The target is a triacylglycerol lipase from Actinomycetes.

Target sequence: MFVAPSAHAATGRYVALGDSYSAGLGAGSYDSASGNCKRSSKSYPALWAAANAPSSFAFVACSGAKTGDVLNNQISAVNSSTELVSITIGGNDAGFAGIMTTCVLQSESTCLNAVAQARTFAENQLPGLLDQVYAAIRARAPSAHVVVLGYSRLYKIGGGCLFGIGDTKRKALNGAADTLDTVIAKRAADAGFTFGDVRPIFTGHEICSGSAWLHSTTWPIEESYHPNASGQSKGYLPVFNGLA

Starting minibinder, 68 residues: KLTKEELIQIAKLKIMGLEHNNPGIDDKKLDKIYEEMMKAVDKYDEDDEGSSEKTVEDMKEILKKELK

Predicted starting complex, target first:
Amino acid sequence: MFVAPSAHAATGRYVALGDSYSAGLGAGSYDSASGNCKRSSKSYPALWAAANAPSSFAFVACSGAKTGDVLNNQISAVNSSTELVSITIGGNDAGFAGIMTTCVLQSESTCLNAVAQARTFAENQLPGLLDQVYAAIRARAPSAHVVVLGYSRLYKIGGGCLFGIGDTKRKALNGAADTLDTVIAKRAADAGFTFGDVRPIFTGHEICSGSAWLHSTTWPIEESYHPNASGQSKGYLPVFNGLA
Amino acid sequence: KLTKEELIQIAKLKIMGLEHNNPGIDDKKLDKIYEEMMKAVDKYDEDDEGSSEKTVEDMKEILKKELK
Repeated sequence: MFVAPSAHAATGRYVALGDSYSAGLGAGSYDSASGNCKRSSKSYPALWAAANAPSSFAFVACSGAKTGDVLNNQISAVNSSTELVSITIGGNDAGFAGIMTTCVLQSESTCLNAVAQARTFAENQLPGLLDQVYAAIRARAPSAHVVVLGYSRLYKIGGGCLFGIGDTKRKALNGAADTLDTVIAKRAADAGFTFGDVRPIFTGHEICSGSAWLHSTTWPIEESYHPNASGQSKGYLPVFNGLA
Repeated sequence: KLTKEELIQIAKLKIMGLEHNNPGIDDKKLDKIYEEMMKAVDKYDEDDEGSSEKTVEDMKEILKKELK
């Protein structure tokens, strides 16, 4: 049987955009030249590029990035020769890092209130912010295949670990991740982009699961609540690879 | 009575709280505080009934010292 060459098989330009989940914060092996962006050679974009040898690879994801940072600081890497784009973005717009520290350090009622506000933001304001990013990608690379990867659920319901939060907080945080993914998936679909849902492959690997692919509270603190090296290589990468 | 592992986790939680309450704190200062916390944990003696309480108190003093 013939295997016809395709633009994807011939490996064109790949541009990796997004936040810390794209950059690979939490996976170690950081490129020192990336400074505080913490771009990792163990991140799913770097692993994919190493395995597939695209004709060029622009890895511009940056820890802490919001949708506006993609537009201001990353989008210029995307051009008309770009054939593949990956992006994970939107969590920082919703304030997920601050919500995590609030839920770990503060009362249940304070946590649930912060989560509710983040869910309202994700539902009402984030769609327009995502649309601006997705429109900019399409405008700059009208022929690119674009894969948008979402966020995992954070905690194992009923799981045990030292200084873990209670199940009420865990359900709220997981629900917020689900809301974020629902919003991202819909905006990606409406833009004609492919959505990669990592939640199924991360099931059983949440914080406090006993086989976690995300950090709980860890050192350095900035890596807390981010995928570890396994979460990148066994979680994000297989999903991206199957859709790229 | 706290184990050494529990004391290490308490140190991490105290530093996370510090960073939360002091946005923009220098990463080198956070590294120094962590190193001092680990020195305090290294003095923990599980056979001394007051040792875990002293270790936590030492952590509080480290935070006071490094923030002043």

All structures and binding outcomes here are computational predictions, and none comes from an assay.

## Step 1: position 16

The first mutation is M to L at position 16, in helix 1 of the binder. The starting design has no reliable placement on the target, so no contacts can be assigned to the methionine. With this mutation, predicted binding gets far better, and the variant becomes the parent.

L16 nestles among target residues T101, V104, L105, T217, I221 and Y225. Leucine is shorter and less flexible than methionine, and its forked end probably fills this largely hydrophobic pocket well enough to anchor the helix.

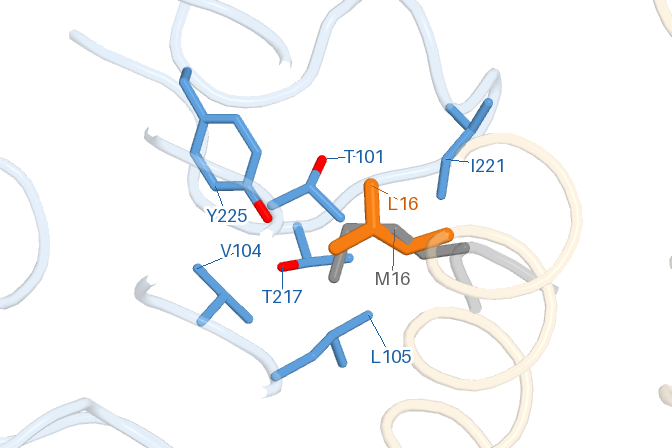
M to L at position 16, with the old side chain in gray, the new one in orange, and target residues T101, V104, L105, T217, I221 and Y225 in blue. In every panel, a dashed line is a polar contact in that particular model; the text follows the consensus of the predictions, so the two can differ.

## Step 2: position 15

Next is I to V at position 15, where the parent's isoleucine rests against the target's W219. The variant's predicted affinity is far lower than the parent's, and I15 stays.

Valine still lies against W219, so the contacts alone do not explain so large a drop. With one carbon fewer, it may cover less of the tryptophan ring.

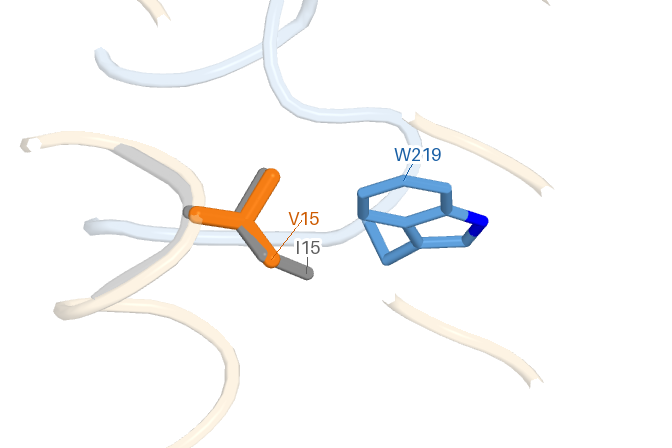
I to V at position 15, with target residue W219.

## Step 3: position 12

K to F at position 12 replaces a helix 1 lysine that lies along the target's T217 and T218. This likely makes the design a far looser binder than the parent, according to the prediction, and the mutation is dropped.

The variant has no dependable position on the target. A rigid aromatic ring may be too wide for a space that accommodates the slim, flexible chain of lysine.

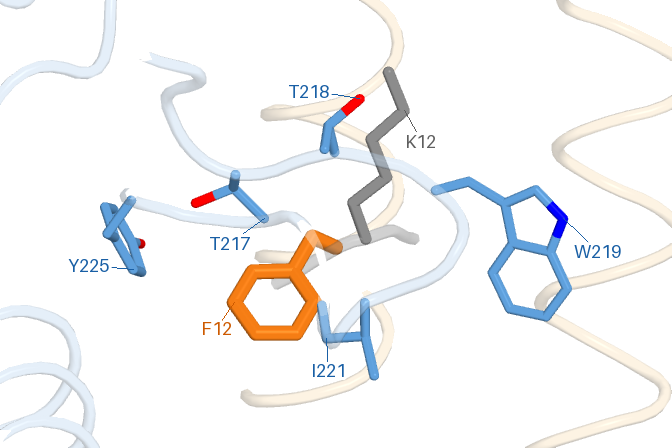
K to F at position 12, with target residues T217, T218, W219, I221 and Y225.

## Step 4: position 5

E to V at position 5 alters a glutamate near the start of helix 1 that leans on the target's L162. I'd call this mutation a loser for predicted binding, and the parent keeps E5.

Valine only grazes L162. Removing the glutamate may cost more than a nonpolar group gains here, since a negative charge tends to stabilize the beginning of a helix and is comfortable in water.

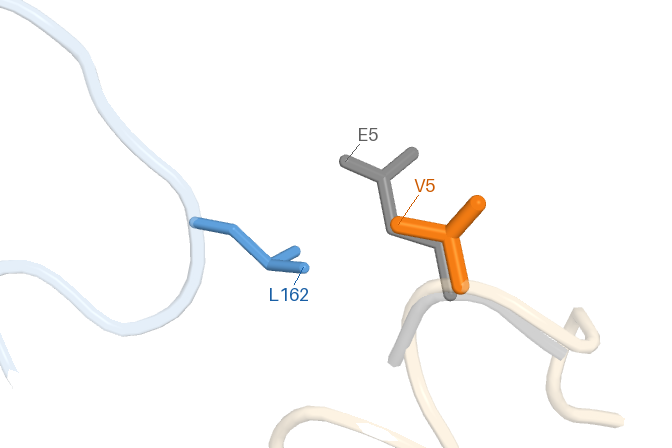
E to V at position 5, with target residue L162.

## Step 5: position 16

L to V at position 16 shortens the side chain seated among the target's T101, V104, L105, T217, I221 and Y225. When it comes to modelled binding, things get far worse than in the parent, so L16 remains.

The binder no longer settles into a well-defined arrangement with the target. Valine probably cannot reach far enough into the pocket, and it is less suited to a helix. Since methionine also fares poorly, shape seems to matter here beyond hydrophobicity.

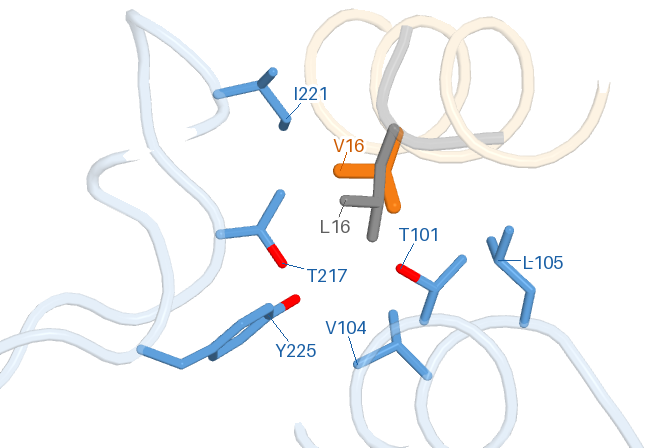
L to V at position 16, with target residues T101, V104, L105, T217, I221 and Y225.

## Step 6: position 6

The mutation is E to F at position 6, where the helix 1 glutamate contacts L162 and F163 in a target loop. Computed affinity comes out lower than the parent's, and E6 is retained.

Phenylalanine meets the same residues, so the contacts offer no clear explanation. The carbon portion of glutamate may already supply the useful contact, while its charge suits the start of the helix.

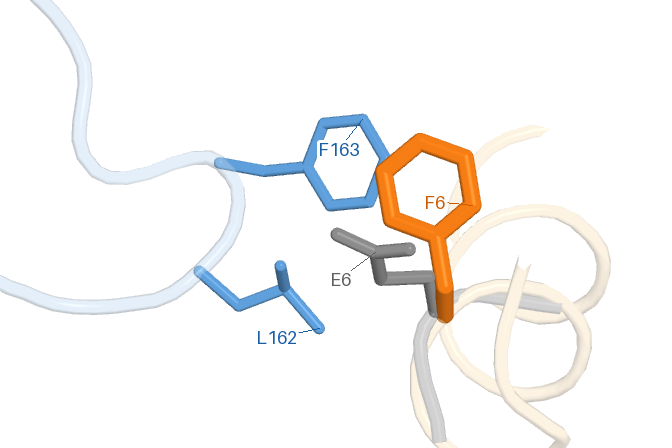
E to F at position 6, with target residues L162 and F163.

## Step 7: position 12

K to L at position 12 exchanges the lysine beside the target's T217 and T218 for a branched, uncharged residue. The mutation is predicted to make a tighter binder than the parent. It is carried forward along with L16.

L12 keeps both threonine contacts and also reaches the target's W219. It probably buries more nonpolar surface against this loop, without the charge of lysine or the bulk of phenylalanine.

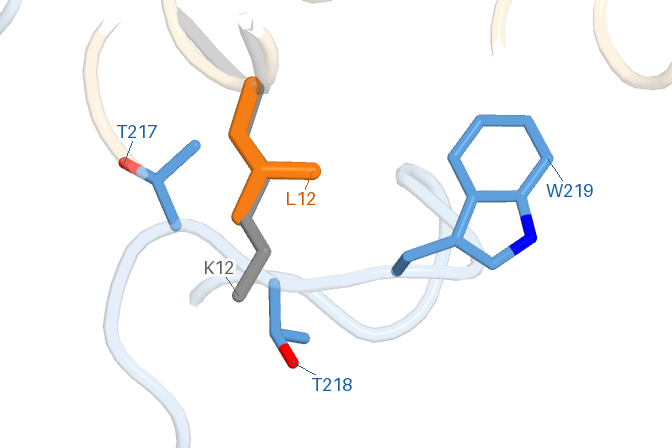
K to L at position 12, with target residues T217, T218 and W219.

## Step 8: position 13

L to M at position 13 changes a helix 1 leucine that bridges the target's L105, F163 and T217. I'd count this as a loss for modelled binding, and the parent stands.

Methionine keeps T217 and picks up V104 on the target, but gives up L105 and F163. The binder's E6 also loses its contact with F163. The branch of leucine seems to hold these separate parts of the site at once, in a way the linear chain does not.

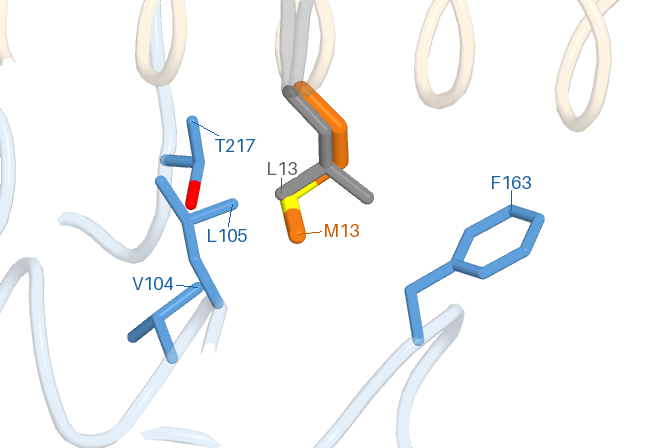
L to M at position 13, with target residues V104, L105, F163 and T217.

## Step 9: position 5

This step makes E to L at position 5. In the current parent, the glutamate only brushes the target's L162. With leucine in its place, predicted binding gets worse, and the mutation is set aside.

Leucine also makes only glancing contact with L162. It forms helices more readily than valine, yet both lose ground, which suggests that the shared problem is trading away a charge for little added burial.

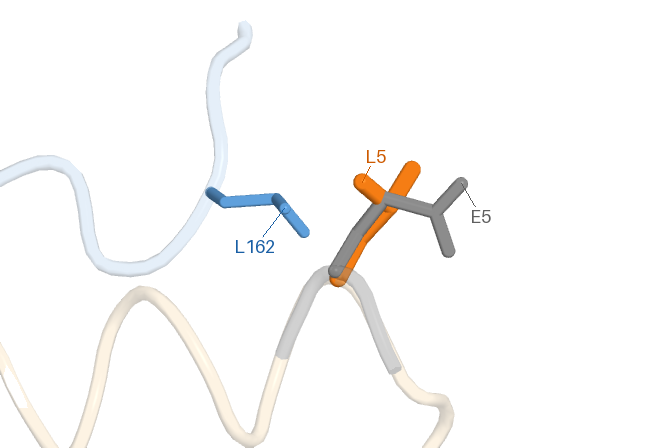
E to L at position 5, with target residue L162.

## Step 10: position 19

E to T at position 19 falls toward the far end of helix 1, where the glutamate just reaches the target's I221. The variant's affinity appears higher than the parent's in the prediction. The new parent carries L12, L16 and T19.

Threonine likewise only skims I221, so the contacts do not account for the gain. One possibility is that a small, neutral residue is easier to place beside a hydrophobic patch than a carboxylate.

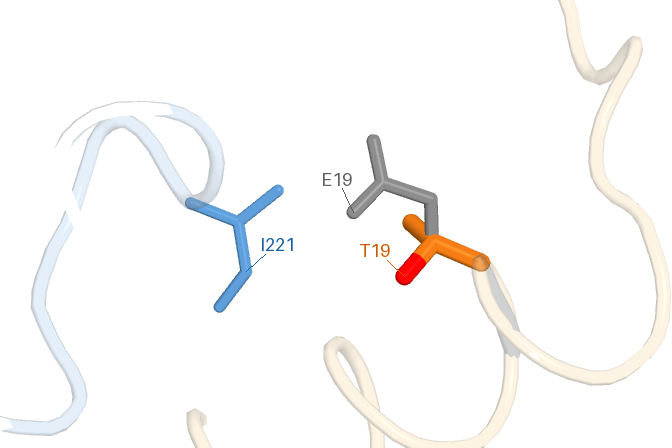
E to T at position 19, with target residue I221.

## Step 11: position 54

K to R at position 54 changes a helix 3 lysine that has no lasting contact with the target. The resulting binder is expected to be neither tighter nor looser than the parent, so K54 stays.

Arginine does not engage the target either. Elsewhere, the binder's Q9 gains a hydrogen bond to the backbone of target residue T217 and loses its contact with L162. Keeping the same charge away from the interface probably matters little, and the changes at Q9 may offset each other.

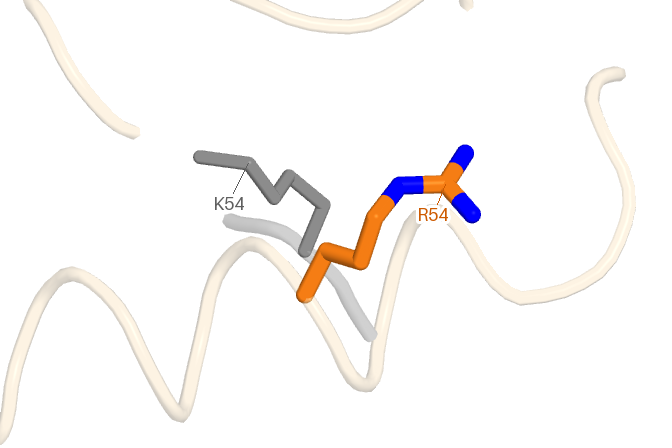
K to R at position 54, with no target residue near enough to draw.

## Step 12: position 12

L to Y at position 12 replaces the leucine that sits against the target's T217, T218 and W219. I'd call it a heavy loser for predicted binding, and L12 is kept.

The variant cannot be placed on the target with any certainty. Tyrosine echoes phenylalanine here, strengthening the inference that this loop leaves room for an aliphatic chain but not for an aromatic ring.

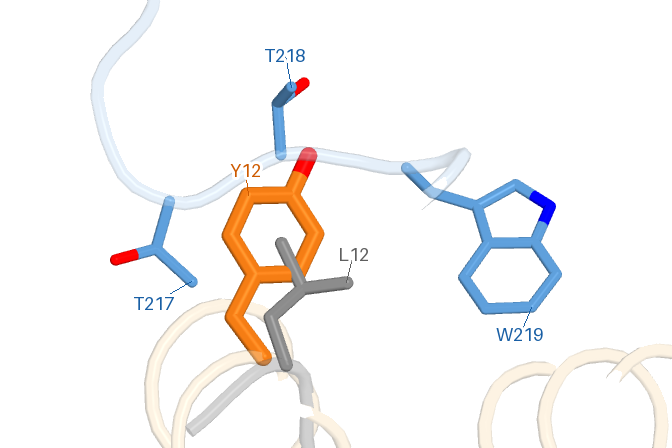
L to Y at position 12, with the variant laid onto the parent's pose beside target residues T217, T218 and W219.

## Step 13: position 15

The mutation is I to Y at position 15, where the isoleucine now contacts both W219 and I221 of the target. Here computed binding gets far worse, and the parent is unchanged.

No trustworthy bound arrangement emerges, so the cause is uncertain. Tyrosine may crowd the space that valine underfills, which would make this position sensitive to size in both directions.

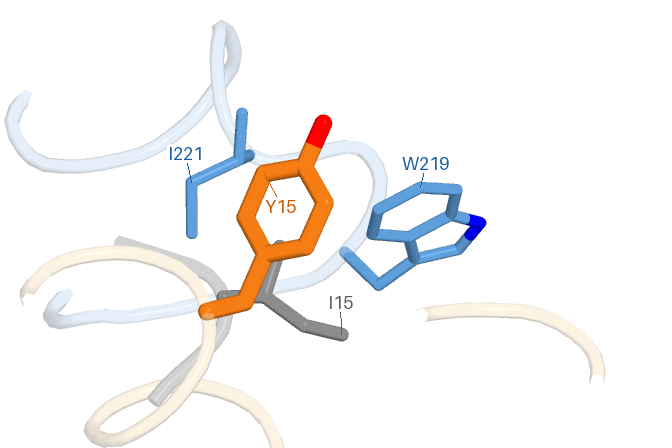
I to Y at position 15, with target residues W219 and I221.

## Step 14: position 31

D to N at position 31 neutralizes a helix 2 aspartate at the fringe of the target's W219. The variant's predicted affinity seems about the same as the parent's, and D31 remains.

Asparagine lies more fully against W219. The binder's Q9 again swaps its contact with target residue L162 for a hydrogen bond to the T217 backbone. That swap follows two unrelated mutations, so Q9 may simply have two similarly favorable arrangements.

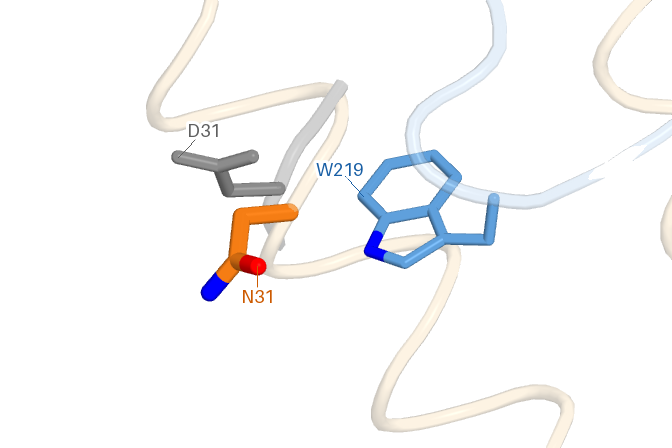
D to N at position 31, with target residue W219.

## Step 15: position 27

D to N at position 27 changes a helix 2 aspartate in faint contact with the target's N36. As modelled, the mutation leaves the binder about as tight as the parent, and it is not carried forward.

Asparagine makes the same marginal contact. The position probably stays mostly in water, where an acid and an amide serve about equally well.

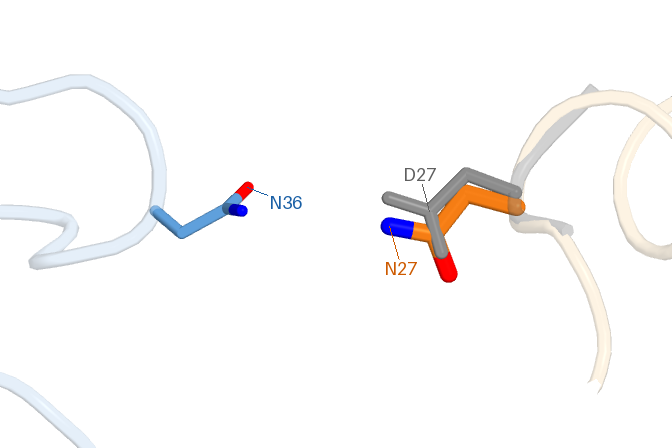
D to N at position 27, with target residue N36.

## The resulting design

The best design is the parent from step 10, which combines M to L at position 16, K to L at position 12 and E to T at position 19. It is predicted to bind far better than the starting design, and its interface is modelled with confidence.

Final sequence: KLTKEELIQIALLKILGLTHNNPGIDDKKLDKIYEEMMKAVDKYDEDDEGSSEKTVEDMKEILKKELK

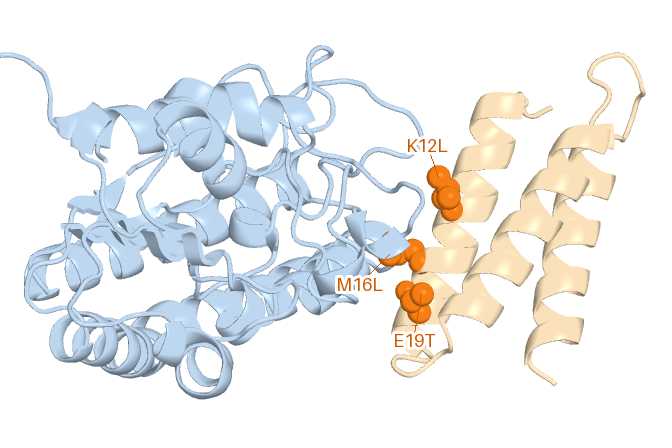
The whole final complex, with the target in pale blue, the binder in pale orange, and the side chains that differ from the start as orange spheres.

## What the target wants

The predictions favor a helix with a face of medium-sized, branched aliphatic side chains. The binder's L16 fills the target pocket formed by T101, V104, L105, T217, I221 and Y225, while its L13 spans the target's L105, F163 and T217. Leucine at position 12 covers the target loop from T217 to W219, and isoleucine at position 15 fits against W219 and I221.

Around this core, the binder's E5, E6, Q9 and I10 cover the target patch made by L162 and F163. Its H20 meets the target's T101, and its Y34, from helix 2, meets W219. Positions 9, 10, 20 and 34 are never mutated, so their preferences remain open. At the rim, the predictions favor glutamate at positions 5 and 6 over the hydrophobic replacements tried, and threonine over glutamate at position 19. Conservative mutations at binder positions 27, 31 and 54 make little predicted difference.

The predictions argue against aromatic rings at positions 12 and 15, the shorter valine at 15 and 16, and the unbranched methionine at 13 and 16. They favor side chains that match the size and shape of each hydrophobic site, with the rim left polar.